Mutational analysis of a nanobody designed against LexA

The target is the bacterial repressor LexA: MRITDSVDLPLLGFIAAGSPIEPHTDSEASFKVSPEMISGKKRSYVLQVKGKSMIEDHIDDGDYVVIEETQNVTDGDIVVALLDNGLATLKRFYKELTRVRLEPANSSMSPIYATNVQIQGRVVGLIRKFQY

The starting binder is a nanobody (VHH): QVQLQESGGGLVQAGGSLRLSCAASGRTLSDYAMGWFRQAPGKEREFVAAINRSGSSTYDADSVKGRFAISRDNAKNTVYLQMNSLKPEDTAVYYCAAKEYNLLLSSAEFYSYWGQGTQVTVSS

Structure prediction before any mutation:
């Protein structure tokens, strides 16, 4: 199979735990990825991680996360969740009987329990650039 | 590229109703998530309501929940804001806005295309 086609995924913003998602200032910033990395039926975009709060999920400061645009997520998915106070988080999603549990990938942190959370999408890929 | 034009604003008595329309040209609205924002004199622009690209989910600011409803009619290339039980504090210029992704529909910073606004004035 020849892989000569690529999909441009826009870099829409930055995500940091306990902060609103910040927009990216360069509207033309993008990543070329193989079509096989993403769904052909759903749109995808990129957010850049700020800080180290997600380190135990092997997502480090400066990493780029590829987000699939969906609200239909399943237990264990890493999701971008918007909380009622406007703050965003990148956490593992678990649906409980009367609430959602947003599980950190950090054993020293506590889960977030919410009944009102907006799921912005789920992580389907990670891009890490090394600087030399 | 997409151009947005609001209409339907005007003067209305408290307790009354009004429907705003946002007509799009240049592009089909089926490609966009849509939002309504408002700005009163001397205040920052605030989120009112949003609808995702497919129309499957809507979002309302707490201040208008239960009173306002956003909808879309992709065949007419138009988004609506139905406003009921209007209060004087709803007085503002109302803006329609569009973006290509469903990310952060309540945040004005993430919208790329904006209408010119329509004035809504609610008298007591």
């Amino acid at each position: 199979m020849r892989i000569t086609d690529s999909v441009d995924l826009p870099l829409l913003g930055f995500i940091a735990a306990g902060s609103p998602i910040e927009p990216h200032t360069d509207s033309e910033a993008s990543f070329k990825v193989s079509p096989e990395m993403i769904s052909g039926k759903k749109r995808s975009y990129v957010l850049q991680v700020k800080g180290k709060s997600m380190i135990e999920d092997h997502i480090d400061d400066g990493d780029y996360v590829v987000i699939e645009e969906t609200q239909n997520v399943t237990d264990g998915d890493i999701v971008v969740a918007l909380l009622d106070n406007g703050l965003a988080t990148l956490k593992r999603f678990y649906k409980e009987l009367t609430r959602v549990r947003l599980e950190p990938a950090n054993s020293s942190m506590s889960p977030i329990y919410a009944t009102n959370v907006q799921i912005q999408g789920r992580v389907v890929g990670l891009i890490r650039k090394f600087q030399y | 590229q997409v151009q947005l034009q609001e209409s339907g604003g005007g003067l209305v008595q408290a307790g009354g109703s009004l429907r705003l329309s946002c007509a799009a040209s240049g592009r089909t609205l089926s490609d966009y998530a849509m939002g309504w924002f408002r700005q009163a004199p001397g205040k920052e622009r605030e989120f009112v309501a949003a609808i995702n690209r497919s129309g499957s989910s809507t979002y309302d600011a707490d201040s208008v929940k239960g009173r306002f409803a956003i909808s879309r009619d992709n065949a007419k290339n138009t988004v609506y804001l139905q406003m009921n039980s209007l209060k004087p504090e709803d007085t503002a210029v109302y803006y329609c806005a569009a973006k290509e992704y469903n990310l952060l529909l309540s945040s004005a910073e993430f919208y790329s295309y904006w209408g010119q606004g329509t004035q809504v004035t609610v008298s007591s």

The site combines LexA strand residues such as P10, Y45, E69, L82 and Q118 with loop residues such as L12, I21, P23 and R43, offering both nonpolar surface and polar groups. The starting nanobody meets it mainly through CDR2 and CDR3. Numbering is sequential along each chain and follows no antibody scheme. All structures and binding outcomes here are computer predictions, not measurements. Every mutation is in the nanobody, and each mutant is compared with its parent, the best design up to that point.

1. The first mutant combines S54D in CDR2 with E109K in CDR3. S54 has no steady contact with the target, while E109 rests against LexA P23. Predicted binding is stronger, and this mutant becomes the parent. K109 keeps the P23 contact and adds a salt bridge to LexA E22, whereas D54 finds no steady partner. Reversing the charge beside an acidic residue is a plausible explanation, although neither mutation is tested alone.

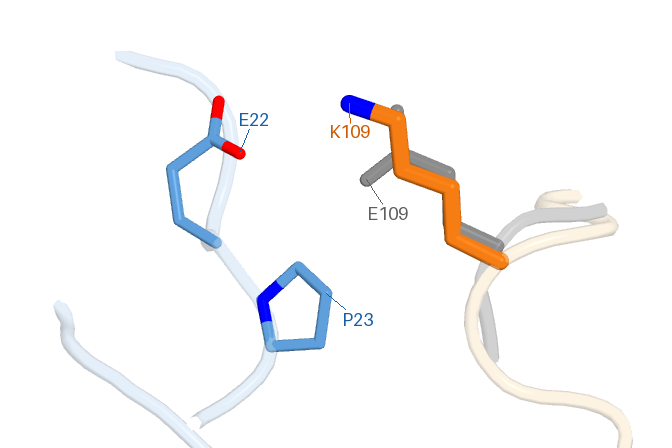
E109K beside LexA E22 and P23, with the old side chain in gray, the new one in orange and target residues in blue. Each close-up shows one of several predicted models, with close polar atoms joined by dashes; the discussion ignores those that don't recur across predictions.

2. S57F in CDR2 is made together with K99S and S106Q in CDR3. S57 hydrogen-bonds to LexA Q71, and the other two have no steady contact. The mutant is more likely to bind, by the model, and all three mutations are carried forward. The pose shifts, and nanobody D31 loses its hold on LexA R43. F57 now lies against LexA L82, L83, D84, N116, V117 and Q118, while Q106 touches P23 and hydrogen-bonds to the I21 backbone of the target. S99 has no steady partner. The new contacts may outweigh those lost, but this comparison cannot apportion the credit.

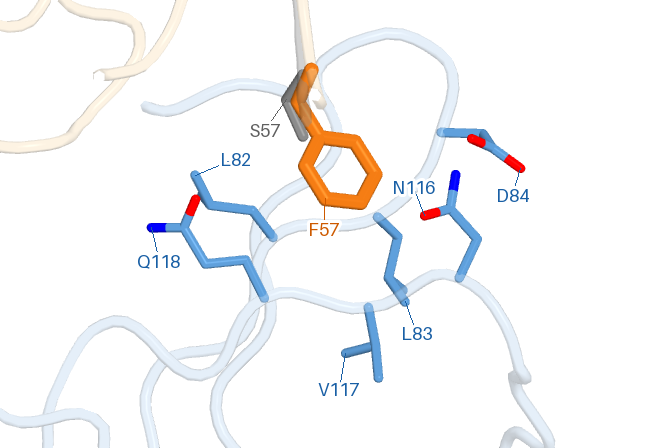
S57F with LexA L82 to D84 and N116 to Q118, the old binder laid onto the new pose.

3. F57L exchanges the ring that spans LexA L82 to D84 and N116 to Q118 for a smaller aliphatic group. Predicted binding weakens. L57 reaches only L82, D84 and G86 of the target, suggesting that this patch needs the breadth of a ring as well as hydrophobicity.

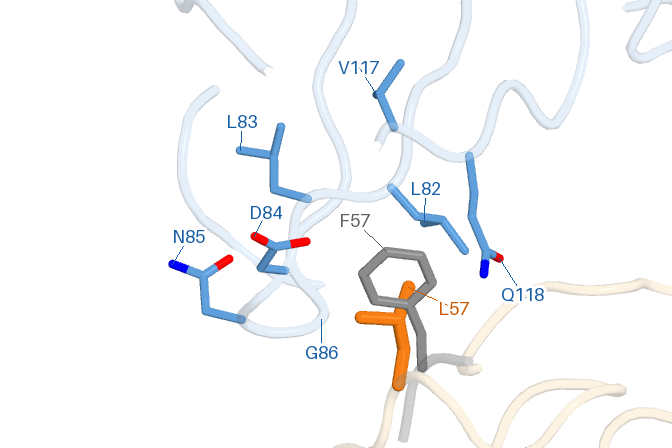
F57L among LexA L82 to G86, V117 and Q118.

4. Y101S shortens a CDR3 residue that packs against LexA P10, L12, R43 and Y45. The model rates this mutant far less likely to bind. It yields no reliable pose, so no new contacts can be described. Serine is presumably too small and polar to cover the surface that the tyrosine occupies.

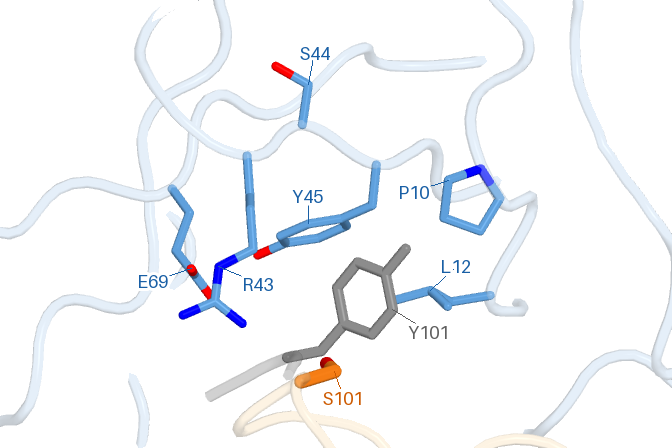
Y101S with LexA P10, L12, R43 and Y45.

5. Y101P puts proline in place of the same tyrosine, which bridges LexA P10, L12, R43 and Y45. Predicted binding is much weaker. P101 retains only the L12 contact, and nanobody L103 comes away from LexA I21 and Y45. Proline probably lacks the necessary reach and may also distort the loop.

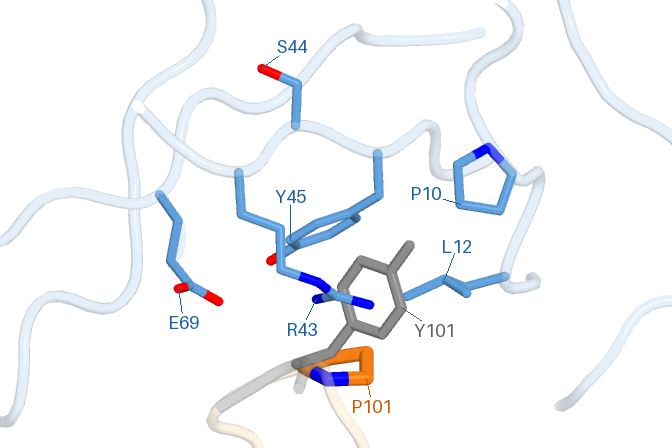
Y101P with LexA P10, L12, R43 and Y45.

6. R53S in CDR2 accompanies Y101V and L105P in CDR3. R53 forms a salt bridge with LexA E69, though it lies near the like-charged R43. Y101 covers the patch around LexA P10 and Y45, and L105 touches LexA L12. The combination is far less likely to bind, by the model. No dependable pose emerges. Loss of the ring at 101 could suffice, given the two preceding mutants, but the other mutations may contribute.

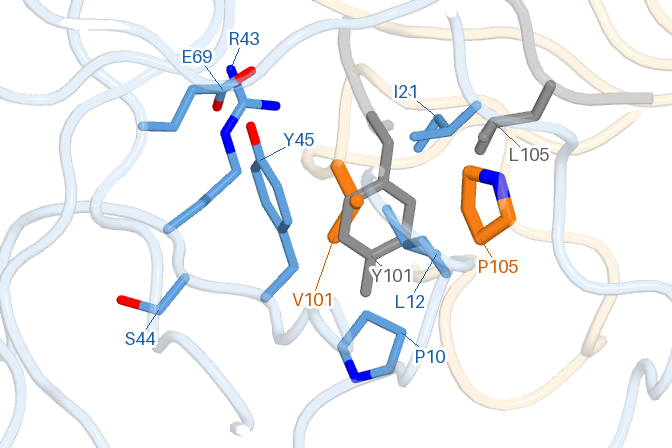
Y101V and L105P near LexA P10, L12, I21, R43 and Y45.

7. N52M in CDR2 is paired with Y101F. N52 hydrogen-bonds to LexA Q118, and Y101 sits against LexA P10, L12, R43 and Y45. Predicted binding falls sharply. F101 preserves the tyrosine's packing, whereas M52 trades the hydrogen bond for contact with LexA L82, and nanobody F57 loses LexA N116 and V117. This pattern points to disruption in CDR2, although a role for the tyrosine hydroxyl cannot be excluded.

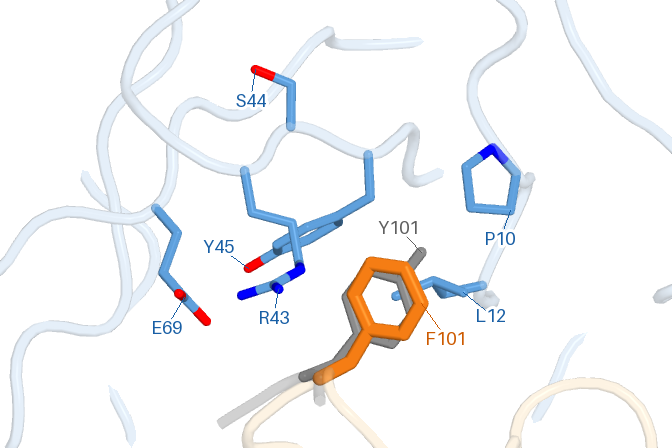
Y101F with LexA P10, L12, R43 and Y45.

8. Q106Y replaces the CDR3 glutamine that hydrogen-bonds to the backbone of LexA I21 and leans on P23. The result is much weaker predicted binding. The model cannot place this mutant with confidence. A rigid, bulky ring may be unable to reproduce the amide's hydrogen bond and may crowd the target loop.

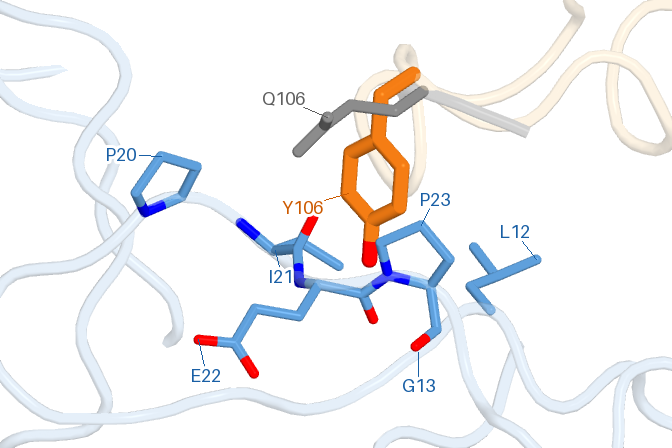
Q106Y near LexA P20 to P23, the mutant laid onto the parent's pose.

9. L103H alters a CDR3 leucine nestled against LexA I21, Y45 and Q120. By the model, the mutant is less likely to bind. H103 keeps these neighbors and even adds a hydrogen bond to Y45, so the contacts alone do not explain the result. Burying a polar ring here may cost more than that bond returns.

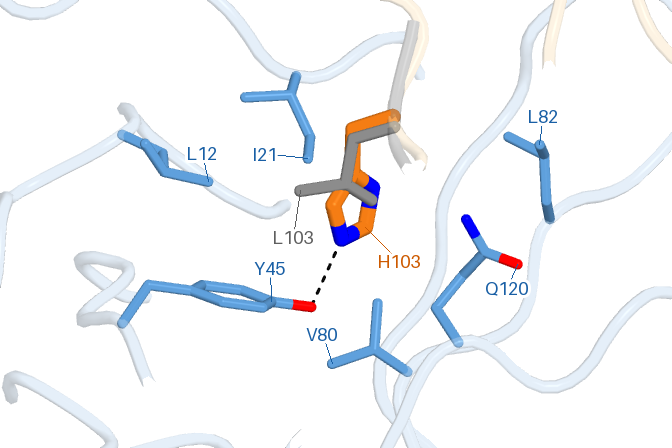
L103H among LexA I21, Y45, V80, L82 and Q120.

10. L103S puts a small polar residue at the same position, where leucine meets LexA I21, Y45 and Q120. Predicted binding is far weaker. The nanobody adopts a different pose, with S103 touching LexA L12 and hydrogen-bonding to its backbone. Histidine keeps the bulk and serine does not, so the two results suggest that both size and nonpolar character matter.

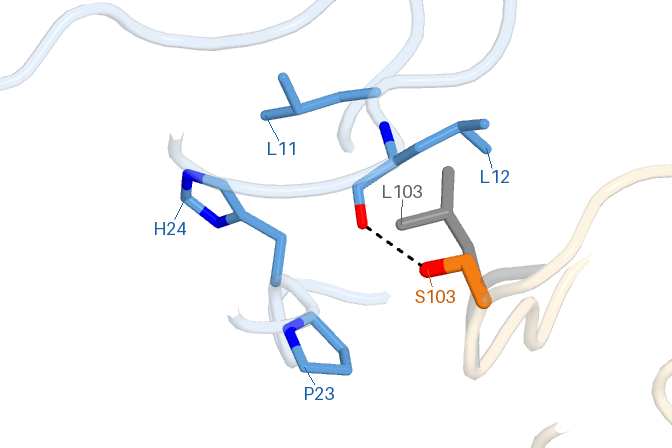
L103S near LexA L11, L12, P23 and H24, the old binder laid onto the new pose.

11. R53K, F57T and F110Y are introduced together. R53 pairs with LexA E69, F57 covers the patch around LexA L82 and V117, and F110 in CDR3 touches LexA L12. The modelled likelihood of binding drops steeply. No credible pose remains. Threonine is a reasonable suspect, since even leucine falls short at 57, but the three effects cannot be separated.

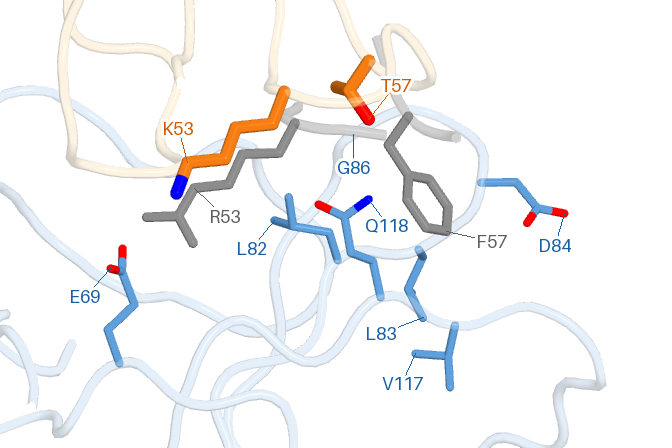
F57T and R53K near LexA E69, L82 to D84, V117 and Q118.

12. F57I is combined with N102Q in CDR3. F57 lies across LexA L82 to D84 and N116 to Q118, and the backbone of N102 hydrogen-bonds to LexA E69. This mutant is much less likely to bind, according to the model. Its placement is uncertain. Isoleucine probably cannot cover the ring's footprint, and the longer glutamine may also disturb CDR3.

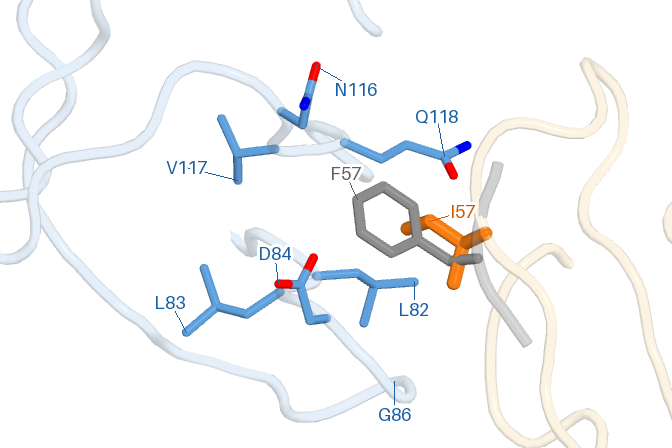
F57I with LexA L82 to D84 and N116 to Q118.

13. Y59L changes a CDR2 tyrosine that contacts LexA P20 and G86. Predicted binding strengthens, and the mutant becomes the new parent. L59 touches the same residues, so the contacts offer no clear explanation. A compact nonpolar side chain may simply fit better between a proline and a glycine.

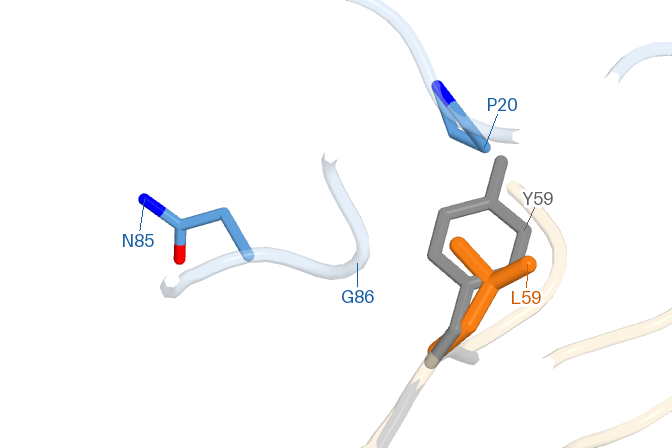
Y59L beside LexA P20, N85 and G86.

14. L104G removes a CDR3 side chain that rests on LexA G86. Binding is predicted to be much weaker. The pose shifts, and G104 only grazes LexA I21 and Q120. In CDR2, T58 loses its backbone hydrogen bond to LexA G86, and L59 leaves LexA P20. The leucine may therefore help position both loops, and glycine's flexibility could add to the penalty.

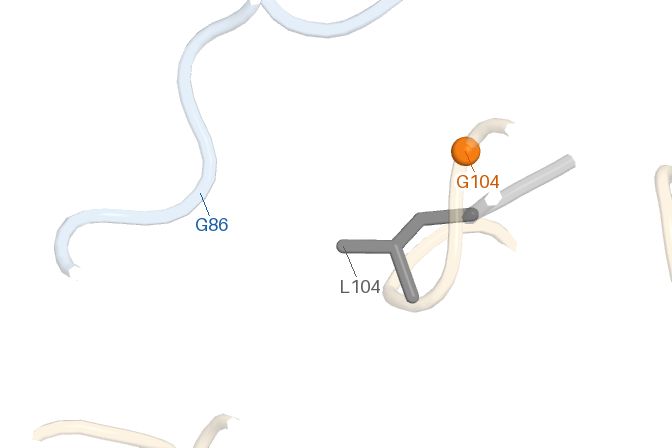
L104G beside LexA G86.

15. S99K restores the original lysine at a CDR3 position where serine has no steady target contact. The model finds binding far less likely. K99 has no steady partner either, yet the pose shifts. The early bond from nanobody D31 to LexA R43 returns, while nanobody N52 loses LexA Q118 and F57 loses LexA L82 and L83. Position 99 appears to act indirectly, perhaps through the shape of CDR3, which suggests that K99S contributes to the gain in mutant 2.

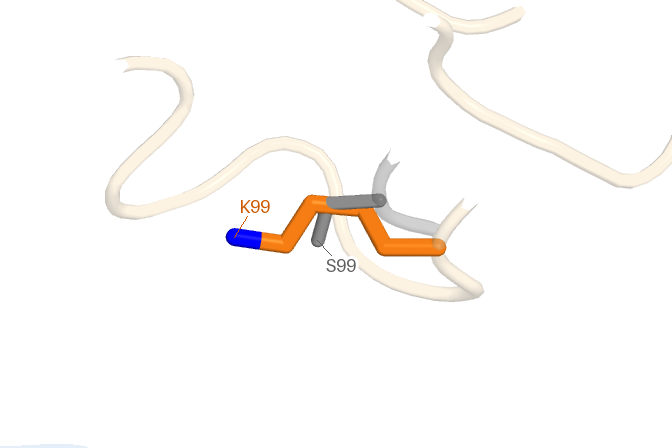
S99K, with no LexA residue close enough to be drawn.

16. N52Y and F57I both lie in CDR2, where N52 hydrogen-bonds to LexA Q118 and F57 spreads over the adjoining patch. Predicted binding is greatly weakened. Y52 meets LexA L82, I57 only brushes L82 to G86 of the target, and the hydrogen bonds from nanobody T58 and Q106 disappear. Extra bulk at 52 does not seem to compensate for the missing ring at 57, and may itself be harmful.

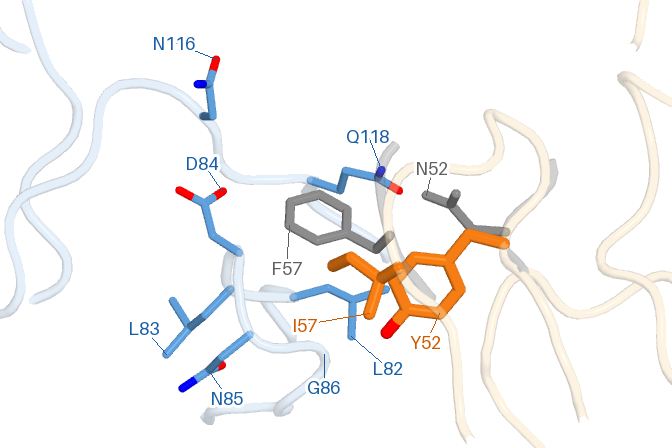
F57I and N52Y near LexA L82 to G86, N116 and Q118.

17. F110L reduces the size of a CDR3 residue that touches LexA L12. Predicted binding is essentially unchanged, and the parent is retained. L110 maintains that contact, although nanobody E100 loses its backbone hydrogen bond to LexA R43. A nonpolar side chain seems sufficient here, with no need for a ring.

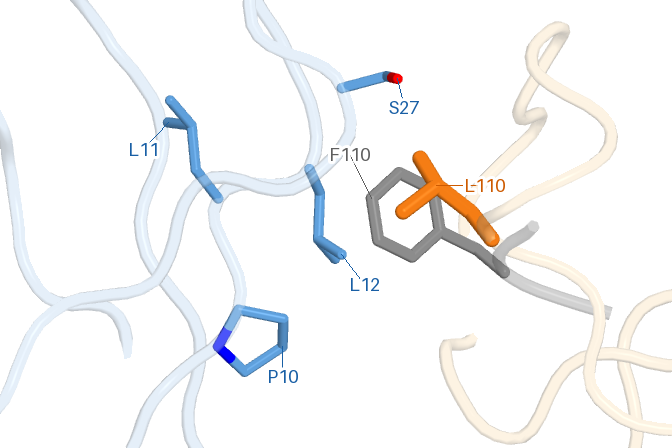
F110L near LexA P10, L11, L12 and S27.

The best design overall is mutant 13, which carries S54D, S57F, Y59L, K99S, S106Q and E109K. Its predicted binding is far stronger than that of the starting nanobody, and its interface is modelled with confidence.

Its sequence is: QVQLQESGGGLVQAGGSLRLSCAASGRTLSDYAMGWFRQAPGKEREFVAAINRDGSFTLDADSVKGRFAISRDNAKNTVYLQMNSLKPEDTAVYYCAASEYNLLLQSAKFYSYWGQGTQVTVSS

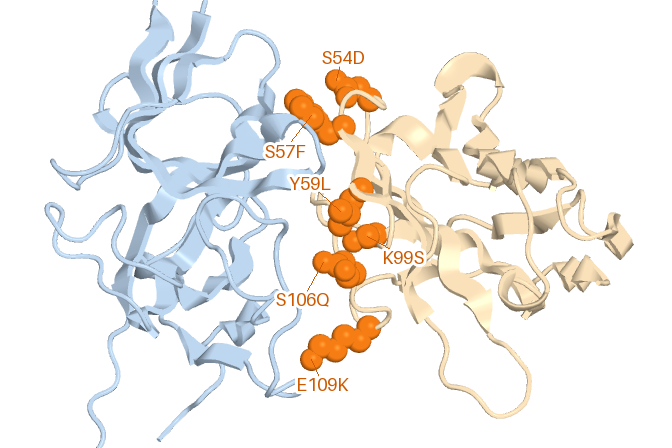
The final complex, with LexA in pale blue, the nanobody in pale orange and the side chains that differ from the start as orange spheres.

Against this site, the predictions favor two aromatic anchors on the binder: phenylalanine at 57, across LexA L82 to D84 and N116 to Q118, and tyrosine at 101, against LexA P10, L12, R43 and Y45. They also favor leucine at 103 for LexA I21 and Y45, at 104 for G86, and at 59 for P20 and G86. Position 110 accepts either phenylalanine or leucine.

Around this packing, the model prefers glutamine over tyrosine at 106, where it bonds to the LexA I21 backbone, and serine over lysine at 99, despite the lack of a steady contact there. Nanobody N52 and R53 supply polar links to LexA Q118 and E69, but the case for them is less certain because they are never mutated alone. The same holds for D54 and for K109, which contacts LexA S27 rather than E22 in the final pose. The predictions argue against shrinking either anchor, making 103 polar, even for an extra hydrogen bond, and stripping the side chain from 104.